Reworking a minibinder against a GntR family regulator

A histidine stands out in the middle of an exposed strand on this target, a transcriptional regulator of the GntR family from an actinomycete. Its neighbors are mostly small, greasy or uncharged. Proteins of this family are bacterial regulators that bind DNA, and the chain shown here may be one domain of the full protein.

Target sequence: MTAQLVNVSIDRTSPVPLYHQLSEQLCAAINDGRLQPGDPFENEVALAQRLSLSRPTVRRAIQEMVDKGLLVRRRGLGTTVANRKVHRRVALSSLFDDLQREGRVPRTILLEHETVTDQSAATALDLPADTPLLAIVRLRLAGDAPLAVMRNWLPPAYGDISRDELEATGLYAALRARGVHAVVAHQSIAARMPTPAERKHLRIRGASPVLTMTRMAFDGSGTAVEYGDHSYRAEDYTIDLMVDER

The binder is a minibinder of 74 residues, and the work begins from this design.

Starting binder: MERPVTTEDILAFMAELAEMLREGREEEAEEFLEEVAELIEERNPGVVVTSAEVERDDDGNAPARLDMWERLPQ

The histidine is His186 of the target, in a strand that runs from Val183 to Arg192. The binder lays its own second strand, residues 61 to 70, along it. Backbone hydrogen bonds join binder residues Leu66, Met68, Glu70 and Leu72 to target residues Ile189, Gln187, Ala185 and Val183. Trp69 of the binder covers His186, along with Val184, Ala185 and Phe218. The binder's first helix lies over Ile189, Leu211, Met213 and Tyr237 of the target. Both the structures and the changes in binding described here are a computational model's predictions, not observations. Each step applies one or more mutations to the best design so far, called the reference.

The first step makes two mutations, Glu27Ala and Met68Tyr. Glu27, in the binder's second helix, has no lasting contact with the target. Met68, in the second strand, is joined to Gln187 through its backbone, while its side chain has no listed contact. Predicted affinity increases, and the double mutant becomes the reference. Tyr68 keeps the backbone hydrogen bond, and its side chain now rests against Gln187 and Ile189. Ala27 still touches nothing. The likely reason is that a broad aromatic ring covers target surface that methionine leaves open, though the two mutations are not separated.

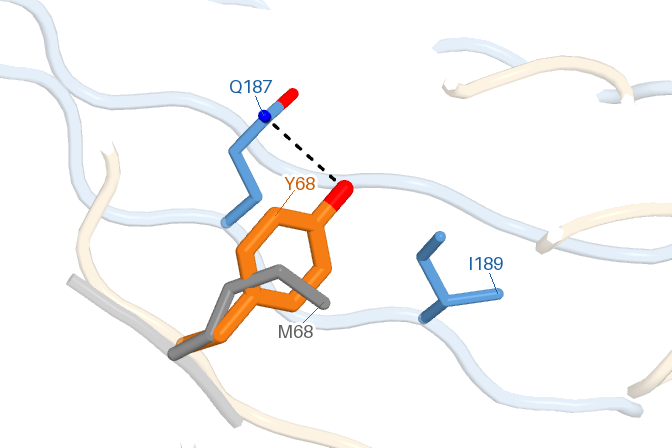
Met68Tyr beside target residues Gln187 and Ile189, with the old side chain in gray, the new one in orange and the target's residues in blue. Throughout, dashed lines are the polar contacts of just the one model drawn; the text goes by what most predictions agree on, which may be fewer bonds.

The second step is a single mutation, Val48Thr, in the binder's first strand. Val48 has no lasting contact with the target. Predicted affinity is essentially unchanged, so the reference stays as it is. Thr48 makes no lasting contact either, which is probably why exchanging a greasy side chain for a similar-sized polar one matters so little here.

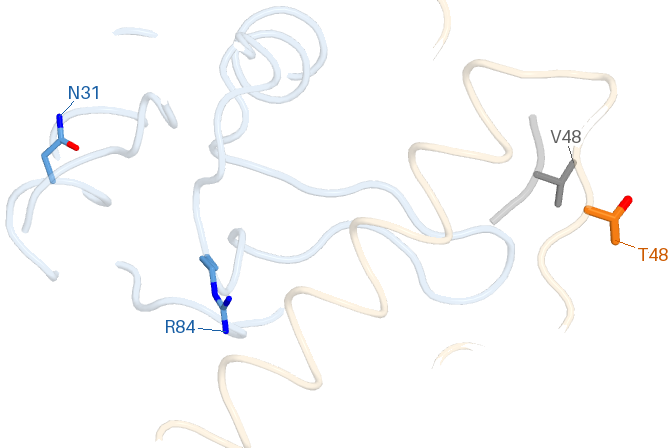
Val48Thr, with target residues Asn31 and Arg84.

The third step combines Met20Leu, Phe32Tyr, Ala64Val and Tyr68Phe. Met20, in the first helix, has no lasting contact. Phe32, in the second helix, grazes Ile239 of the target, and Ala64, in the second strand, lightly meets Ile189, Ala190 and Ala191. Tyr68 holds Gln187 through its backbone and lies against Gln187 and Ile189 with its ring. Predicted affinity decreases sharply, and the reference is kept. The model finds no placement of this variant that it trusts, so there are no new contacts to read and no sound way to say which of the four mutations is responsible.

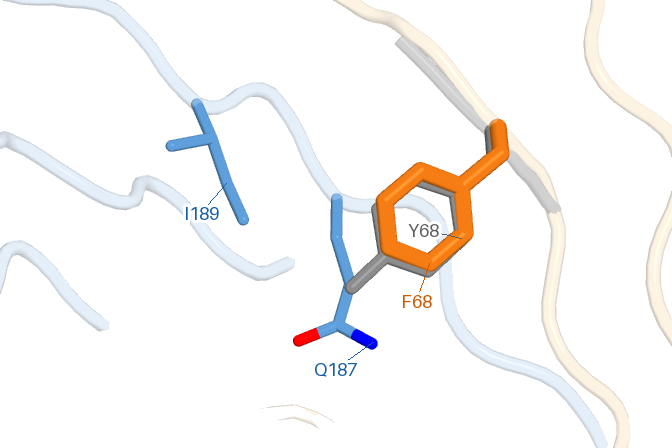
Tyr68Phe, with target residues Gln187 and Ile189.

In the fourth step, Asp67Ser is made alone. Asp67 sits in the second strand, where it touches His186 and Ser188 of the target and forms a hydrogen bond to Ser188. Predicted affinity increases, and Ser67 is carried forward in a new reference. The serine keeps the hydrogen bond to Ser188 and still lies against that residue, but it no longer touches His186. Instead, Thr50 of the binder's first strand gains a hydrogen bond to His186. A plausible reading is that the smaller, uncharged side chain does the same work at Ser188 while leaving room for Thr50 to reach the histidine.

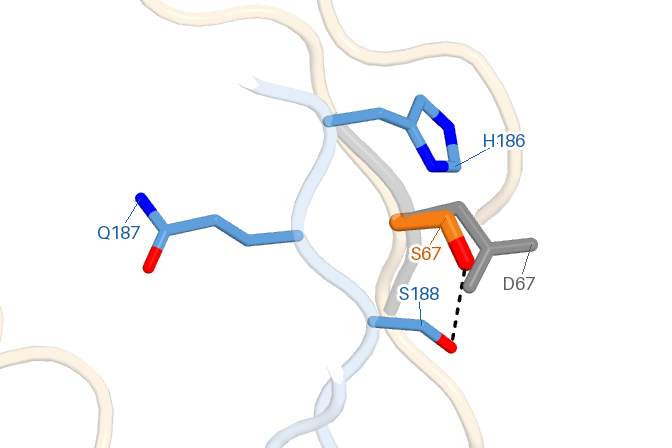
Asp67Ser, with target residues His186, Gln187 and Ser188.

The fifth step brings Leu11Gln, Ala15Val, Glu70Asp and Leu72Ala together. Leu11, in the first helix, nestles among Ile189, Leu211, Tyr232 and Tyr237 of the target, and Ala15, one turn along, meets Leu211, Ala234 and Tyr237. Glu70 pairs with Ala185 through its backbone and forms a hydrogen bond to Gln187 with its side chain. Leu72, just past the strand, fits against Ala182, Val183, Val184 and Ala185 and has a backbone hydrogen bond with Val183. Predicted affinity decreases sharply, and the reference is retained.

Much of the interface survives. Gln11 gains a hydrogen bond to Tyr237 but loses Ile189, Val15 loses Tyr237, Asp70 loses Gln187, and Ala72 loses Ala185. Met14 and Pro73 pick up contacts with Leu211 and Arg215. The shared inference is that smaller or more polar side chains cover this greasy surface less well, but the step cannot show which mutation costs most.

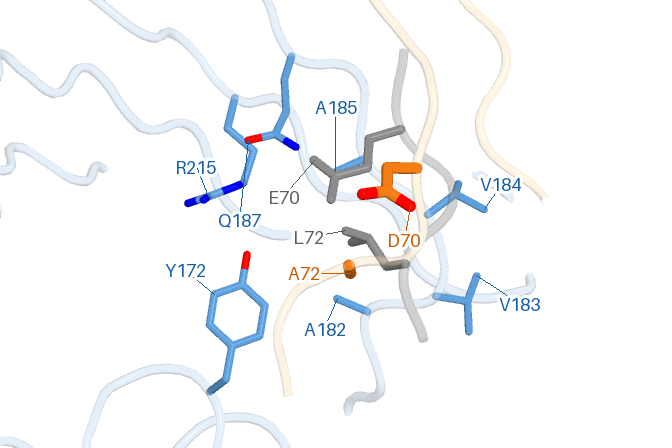
Leu72Ala and Glu70Asp, with target residues Tyr172, Ala182, Val183, Val184, Ala185, Gln187 and Arg215.

The sixth step consists of Glu16Pro, Arg22Leu, Glu38Asp and Arg65Lys. Glu16, in the first helix, forms a salt bridge with Arg89 of the target and touches Ile239. Arg22, at the far end of that helix, lightly meets Pro209. Glu38, in the second helix, makes no lasting contact, and Arg65, in the second strand, has a hydrogen bond to Ser188. Predicted affinity decreases sharply, and none of the four is kept. Pro16 retains Ile239 but not the salt bridge, Leu22 reaches Met193 as well as Pro209, and Lys65 trades Ser188 for Ala190. The binder also shifts on the target: Ala64 gains a backbone hydrogen bond with Ala191, and Glu8 loses Tyr237. One likely contributor is proline, which carries no charge to meet Arg89 and is poorly tolerated inside a helix.

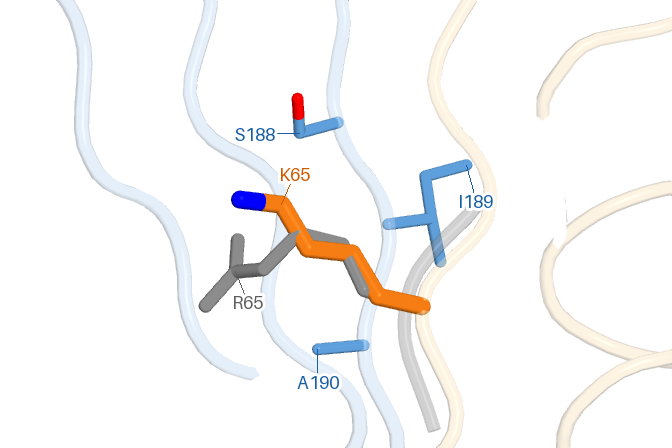
Arg65Lys, with target residues Ser188, Ile189 and Ala190.

The seventh step tests Arg22Val by itself. As before, Arg22 only brushes Pro209 of the target. Predicted affinity decreases, and arginine remains in the reference. Val22 has no lasting contact, and Tyr68 loses its hold on Ile189, although Glu38 gains a salt bridge with Arg74 of the target. The lost contact at Ile189 may explain the decrease, since the new salt bridge evidently does not make up for it in the model.

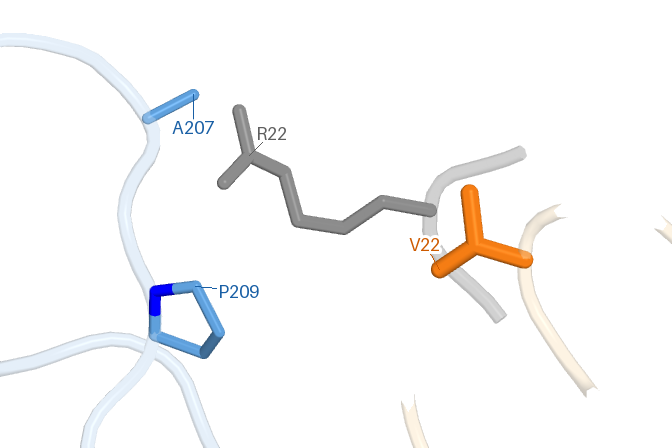
Arg22Val, with target residues Ala207 and Pro209.

The eighth step joins Arg3Gln, Ala15Ile, Ser67Asn and Glu70Pro. Arg3, in the loop before the first helix, forms a hydrogen bond to the backbone of Val90 and touches Ser94 of the target. Ala15 meets Leu211, Ala234 and Tyr237, Ser67 has its hydrogen bond to Ser188, and Glu70 pairs with Ala185 and also bonds to Gln187. Predicted affinity decreases sharply, and the reference stands. The model again offers no trustworthy placement, so new contacts cannot be compared. Proline at 70 is one suspect, because it suits a backbone-paired strand badly, but the other three mutations are not cleared.

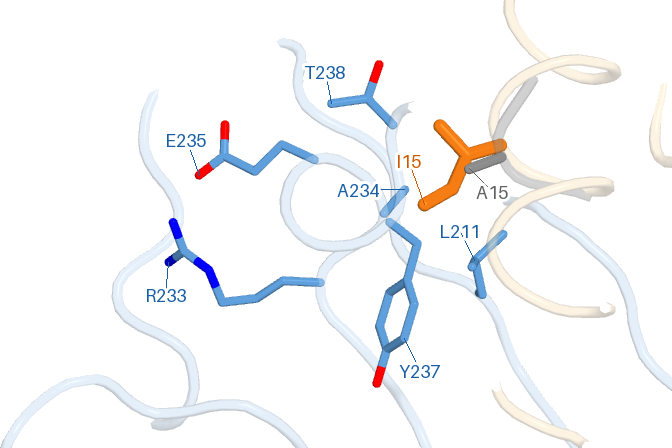
Ala15Ile, with target residues Leu211, Arg233, Ala234, Glu235, Tyr237 and Thr238.

The ninth step applies Met14Phe, Arg22Val, Glu35Tyr and Pro63Thr. Met14 faces the target from the first helix and touches Ile189. Arg22 brushes Pro209, Glu35 in the second helix has no lasting contact, and Pro63, early in the second strand, grazes Ala191. Predicted affinity increases, and all four mutations enter the reference. Phe14 now spans Ile189, Ala190, Ala191 and Leu211. Val22 settles against Pro209, Thr63 against Arg192, and Tyr35 remains without a lasting contact.

The binder shifts as well. Ala18 gains Pro209, Ala64 gains a backbone hydrogen bond with Ala191, and Glu8 moves from Tyr237 to Leu241, while Leu11 loses Ile189 and Ala12 loses Tyr237. The larger aromatic ring at 14 probably helps by covering more greasy surface, but it is not tested alone. Arg22Val, unfavorable by itself in the seventh step, is evidently sensitive to its surroundings.

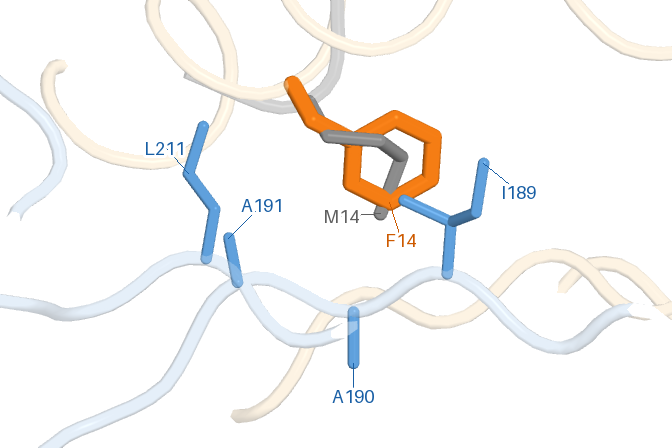
Met14Phe, with target residues Ile189, Ala190, Ala191 and Leu211.

The tenth step introduces Glu2Pro, Glu8Phe, Met20Ala and Asn61Val. Glu2, in the opening loop, has no lasting contact. Glu8 lies against Leu241 of the target, Met20 grazes Arg74, and Asn61, at the start of the second strand, rests on Met193. Predicted affinity decreases, and the reference does not change. Phe8 still meets only Leu241, Ala20 touches nothing, Val61 has just a light contact with Arg192 and Met193, and Phe14 loses Ala191 as the binder shifts. The model may be registering this general thinning of contacts, with no single mutation identified as the cause.

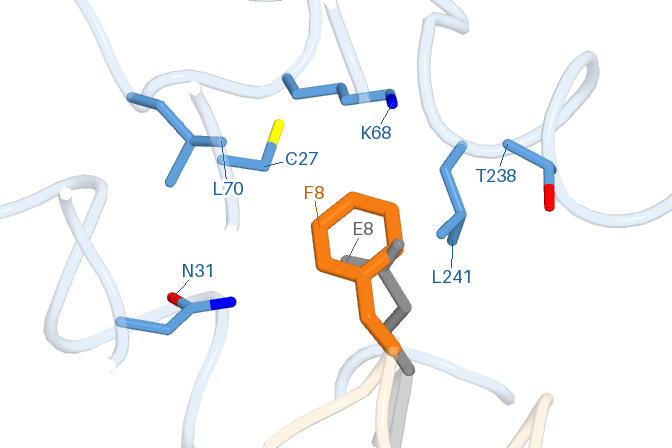
Glu8Phe, with target residues Cys27, Asn31, Lys68, Leu70, Thr238 and Leu241.

The eleventh step makes Ala12Gln, Glu16Val, Tyr68Arg and Leu72Phe. Ala12 grazes Tyr237 of the target, and Glu16 now has no lasting contact. Tyr68 lies on Gln187 and Ile189, and Leu72 fits against the stretch from Ala182 to Ala185; both also pair through their backbones. Predicted affinity decreases sharply, and the mutations are dropped.

The contact list alone would not suggest this. Phe72 keeps every leucine contact and adds Tyr172, Arg215 and Ala217, Gln12 meets Tyr237 and Ile239, and Val16 meets Leu241. Arg68 gains a hydrogen bond to Gln187 but gives up Ile189, and Glu8 loses Leu241. A charged side chain is a poor substitute for an aromatic ring beside isoleucine, which may be part of the answer.

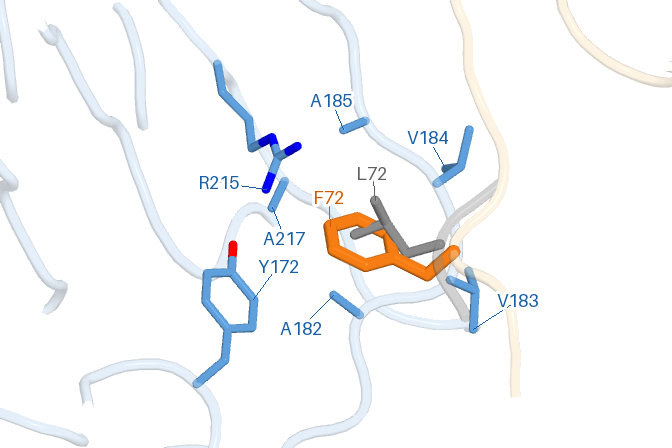
Leu72Phe, with target residues Tyr172, Ala182, Val183, Val184, Ala185, Arg215 and Ala217.

The twelfth step pairs Leu66Tyr with Glu70Gln. Both residues are in the second strand, and both meet the target through backbone hydrogen bonds, Leu66 with Ile189 and Glu70 with Ala185. Predicted affinity decreases sharply, and the reference is unchanged. Both backbone bonds survive, and Gln70 even gains a hydrogen bond to Gln187, so the contacts do not explain the result. The binder does shift, and the much larger side chain at 66 may be hard to accommodate.

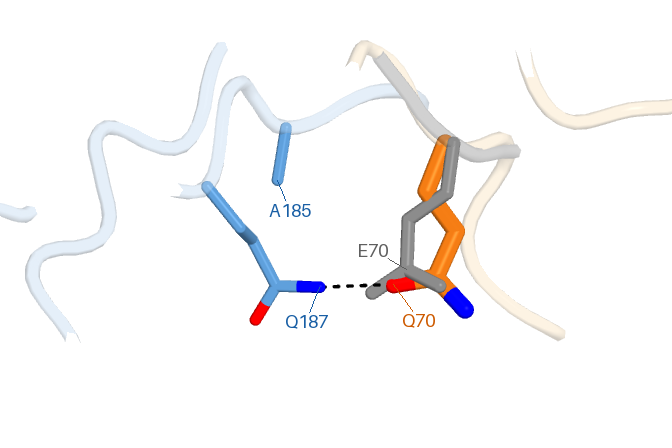
Glu70Gln, with target residues Ala185 and Gln187.

The thirteenth step sets Glu8Lys, Ala12Pro and Ala18Pro in the first helix and Arg65Glu in the second strand. Glu8 touches Leu241 of the target, Ala12 grazes Tyr237, Ala18 rests on Pro209, and Arg65 lies along Ala190. Predicted affinity decreases sharply, and the reference holds. Lys8 loses Leu241, Leu11 loses Tyr237 and Phe14 loses Ala191. Pro12 and Pro18 make contacts of their own, Pro18 with four target residues, and Glu65 stays on Ala190. Two prolines within one helix are likely to disturb it, whatever they touch.

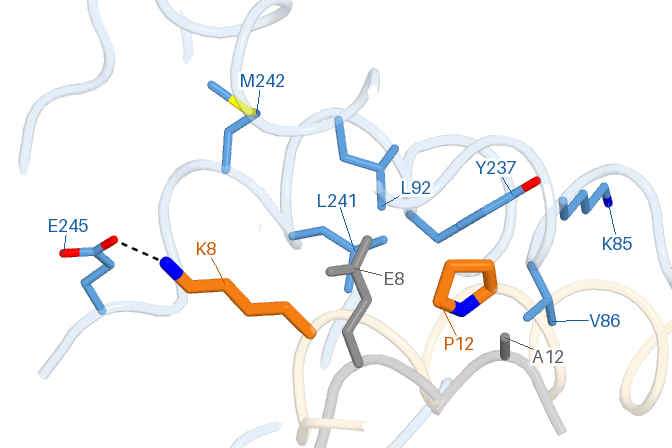
Glu8Lys and Ala12Pro, with target residues Lys85, Val86, Leu92, Tyr237, Leu241, Met242 and Glu245.

The fourteenth step isolates Arg65Glu, where the arginine lies along Ala190. Predicted affinity decreases, and Arg65 stays. Glu65 keeps Ala190 and gains a hydrogen bond to Ser188, but the binder shifts, and Glu8 loses Leu241 while Phe14 loses Ala191. The greasy contacts lost from the helix probably outweigh the polar one gained.

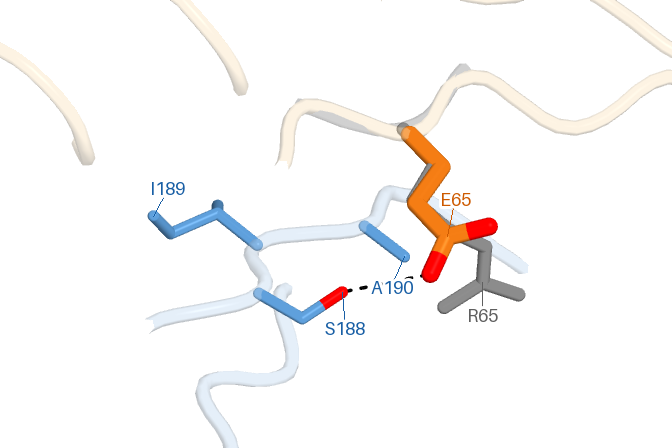
Arg65Glu, with target residues Ser188, Ile189 and Ala190.

The fifteenth step is Ala18Gly, at a helix position where alanine rests on Pro209. Predicted affinity holds level, and the reference keeps alanine. Gly18 only skims Ala191 and Pro209, and the binder shifts a little. Removing so small a side chain presumably gives up little surface.

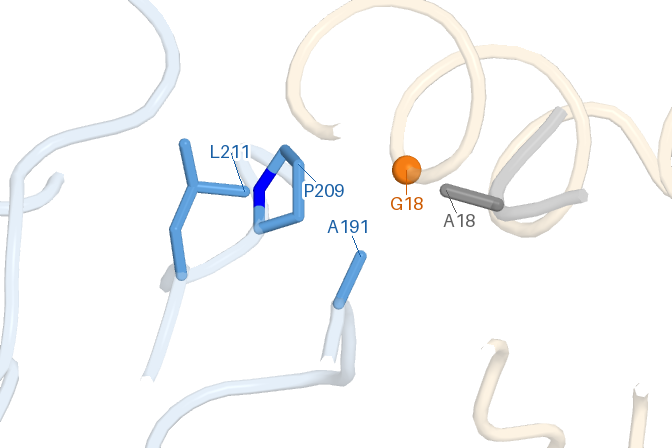
Ala18Gly, with target residues Ala191, Pro209 and Leu211.

The sixteenth step is Ala15Leu, in the first helix, where alanine lightly meets Leu211, Ala234 and Tyr237. Predicted affinity shows no real change, and the reference is kept. Leu15 reaches Leu211, Ala234, Asp236 and Ile239, but Leu11 loses Tyr237 as the binder shifts. The new contacts and the lost one may roughly cancel.

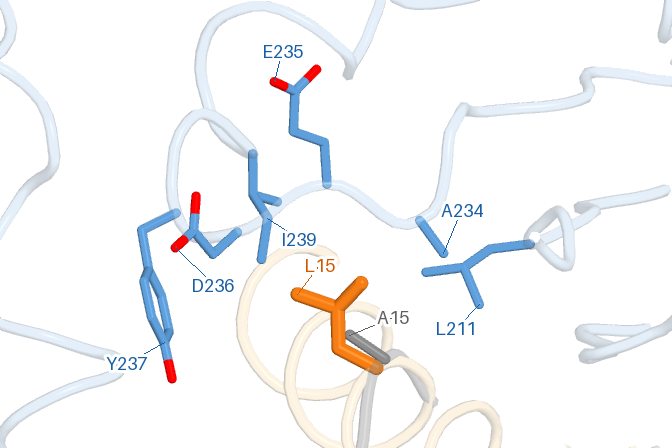
Ala15Leu, with target residues Leu211, Ala234, Glu235, Asp236, Tyr237 and Ile239.

The best design is therefore the reference set in the ninth step. It carries Met14Phe, Arg22Val, Glu27Ala, Glu35Tyr, Pro63Thr, Asp67Ser and Met68Tyr, and its predicted affinity is far higher than that of the starting design.

Final binder: MERPVTTEDILAFFAELAEMLVEGREAEAEEFLEYVAELIEERNPGVVVTSAEVERDDDGNATARLSYWERLPQ

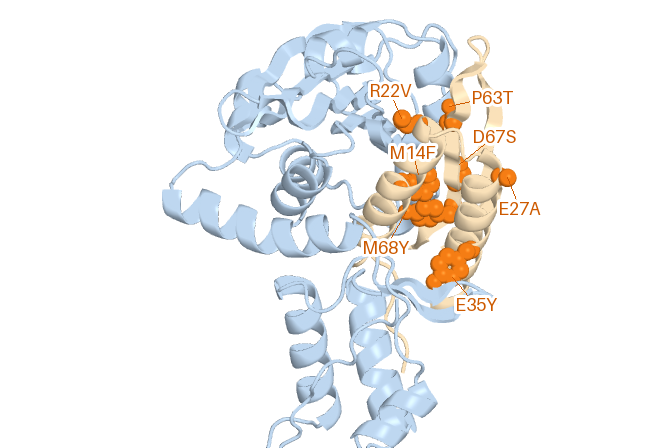
The whole complex, with the target in pale blue, the binder in pale orange and the side chains that differ from the start as orange spheres.

The predictions favor a binder that pairs a strand with the target's exposed strand and lays a greasy helix beside it. Along the strand, positions 66, 68, 70 and 72 supply backbone hydrogen bonds, so proline is a doubtful choice there. Position 68 appears to want tyrosine over Gln187 and Ile189; phenylalanine and arginine both appear in much weaker variants, though always with other mutations. Position 67 favors a small polar side chain for Ser188, and serine's advantage over aspartate is shown in isolation. Arginine is preferred to glutamate at 65, also in isolation. Leucine remains the choice at 72, where alanine and phenylalanine each appear only in losing combinations, and Trp69, never varied, covers His186 throughout.

On the helix, position 14 seems to reward a large aromatic side chain, and position 11 a greasy one, though neither is tested alone. Positions 15 and 18 tolerate a change of size, as leucine and glycine show, but prolines within the helix are best avoided. Valine at 22 is favored only in the company of the other ninth-step mutations. The broader lesson is that added contacts do not guarantee a better prediction: a mutation has to preserve the strand pairing and the helix's hold on Ile189, Ala191, Leu211 and Leu241 as well.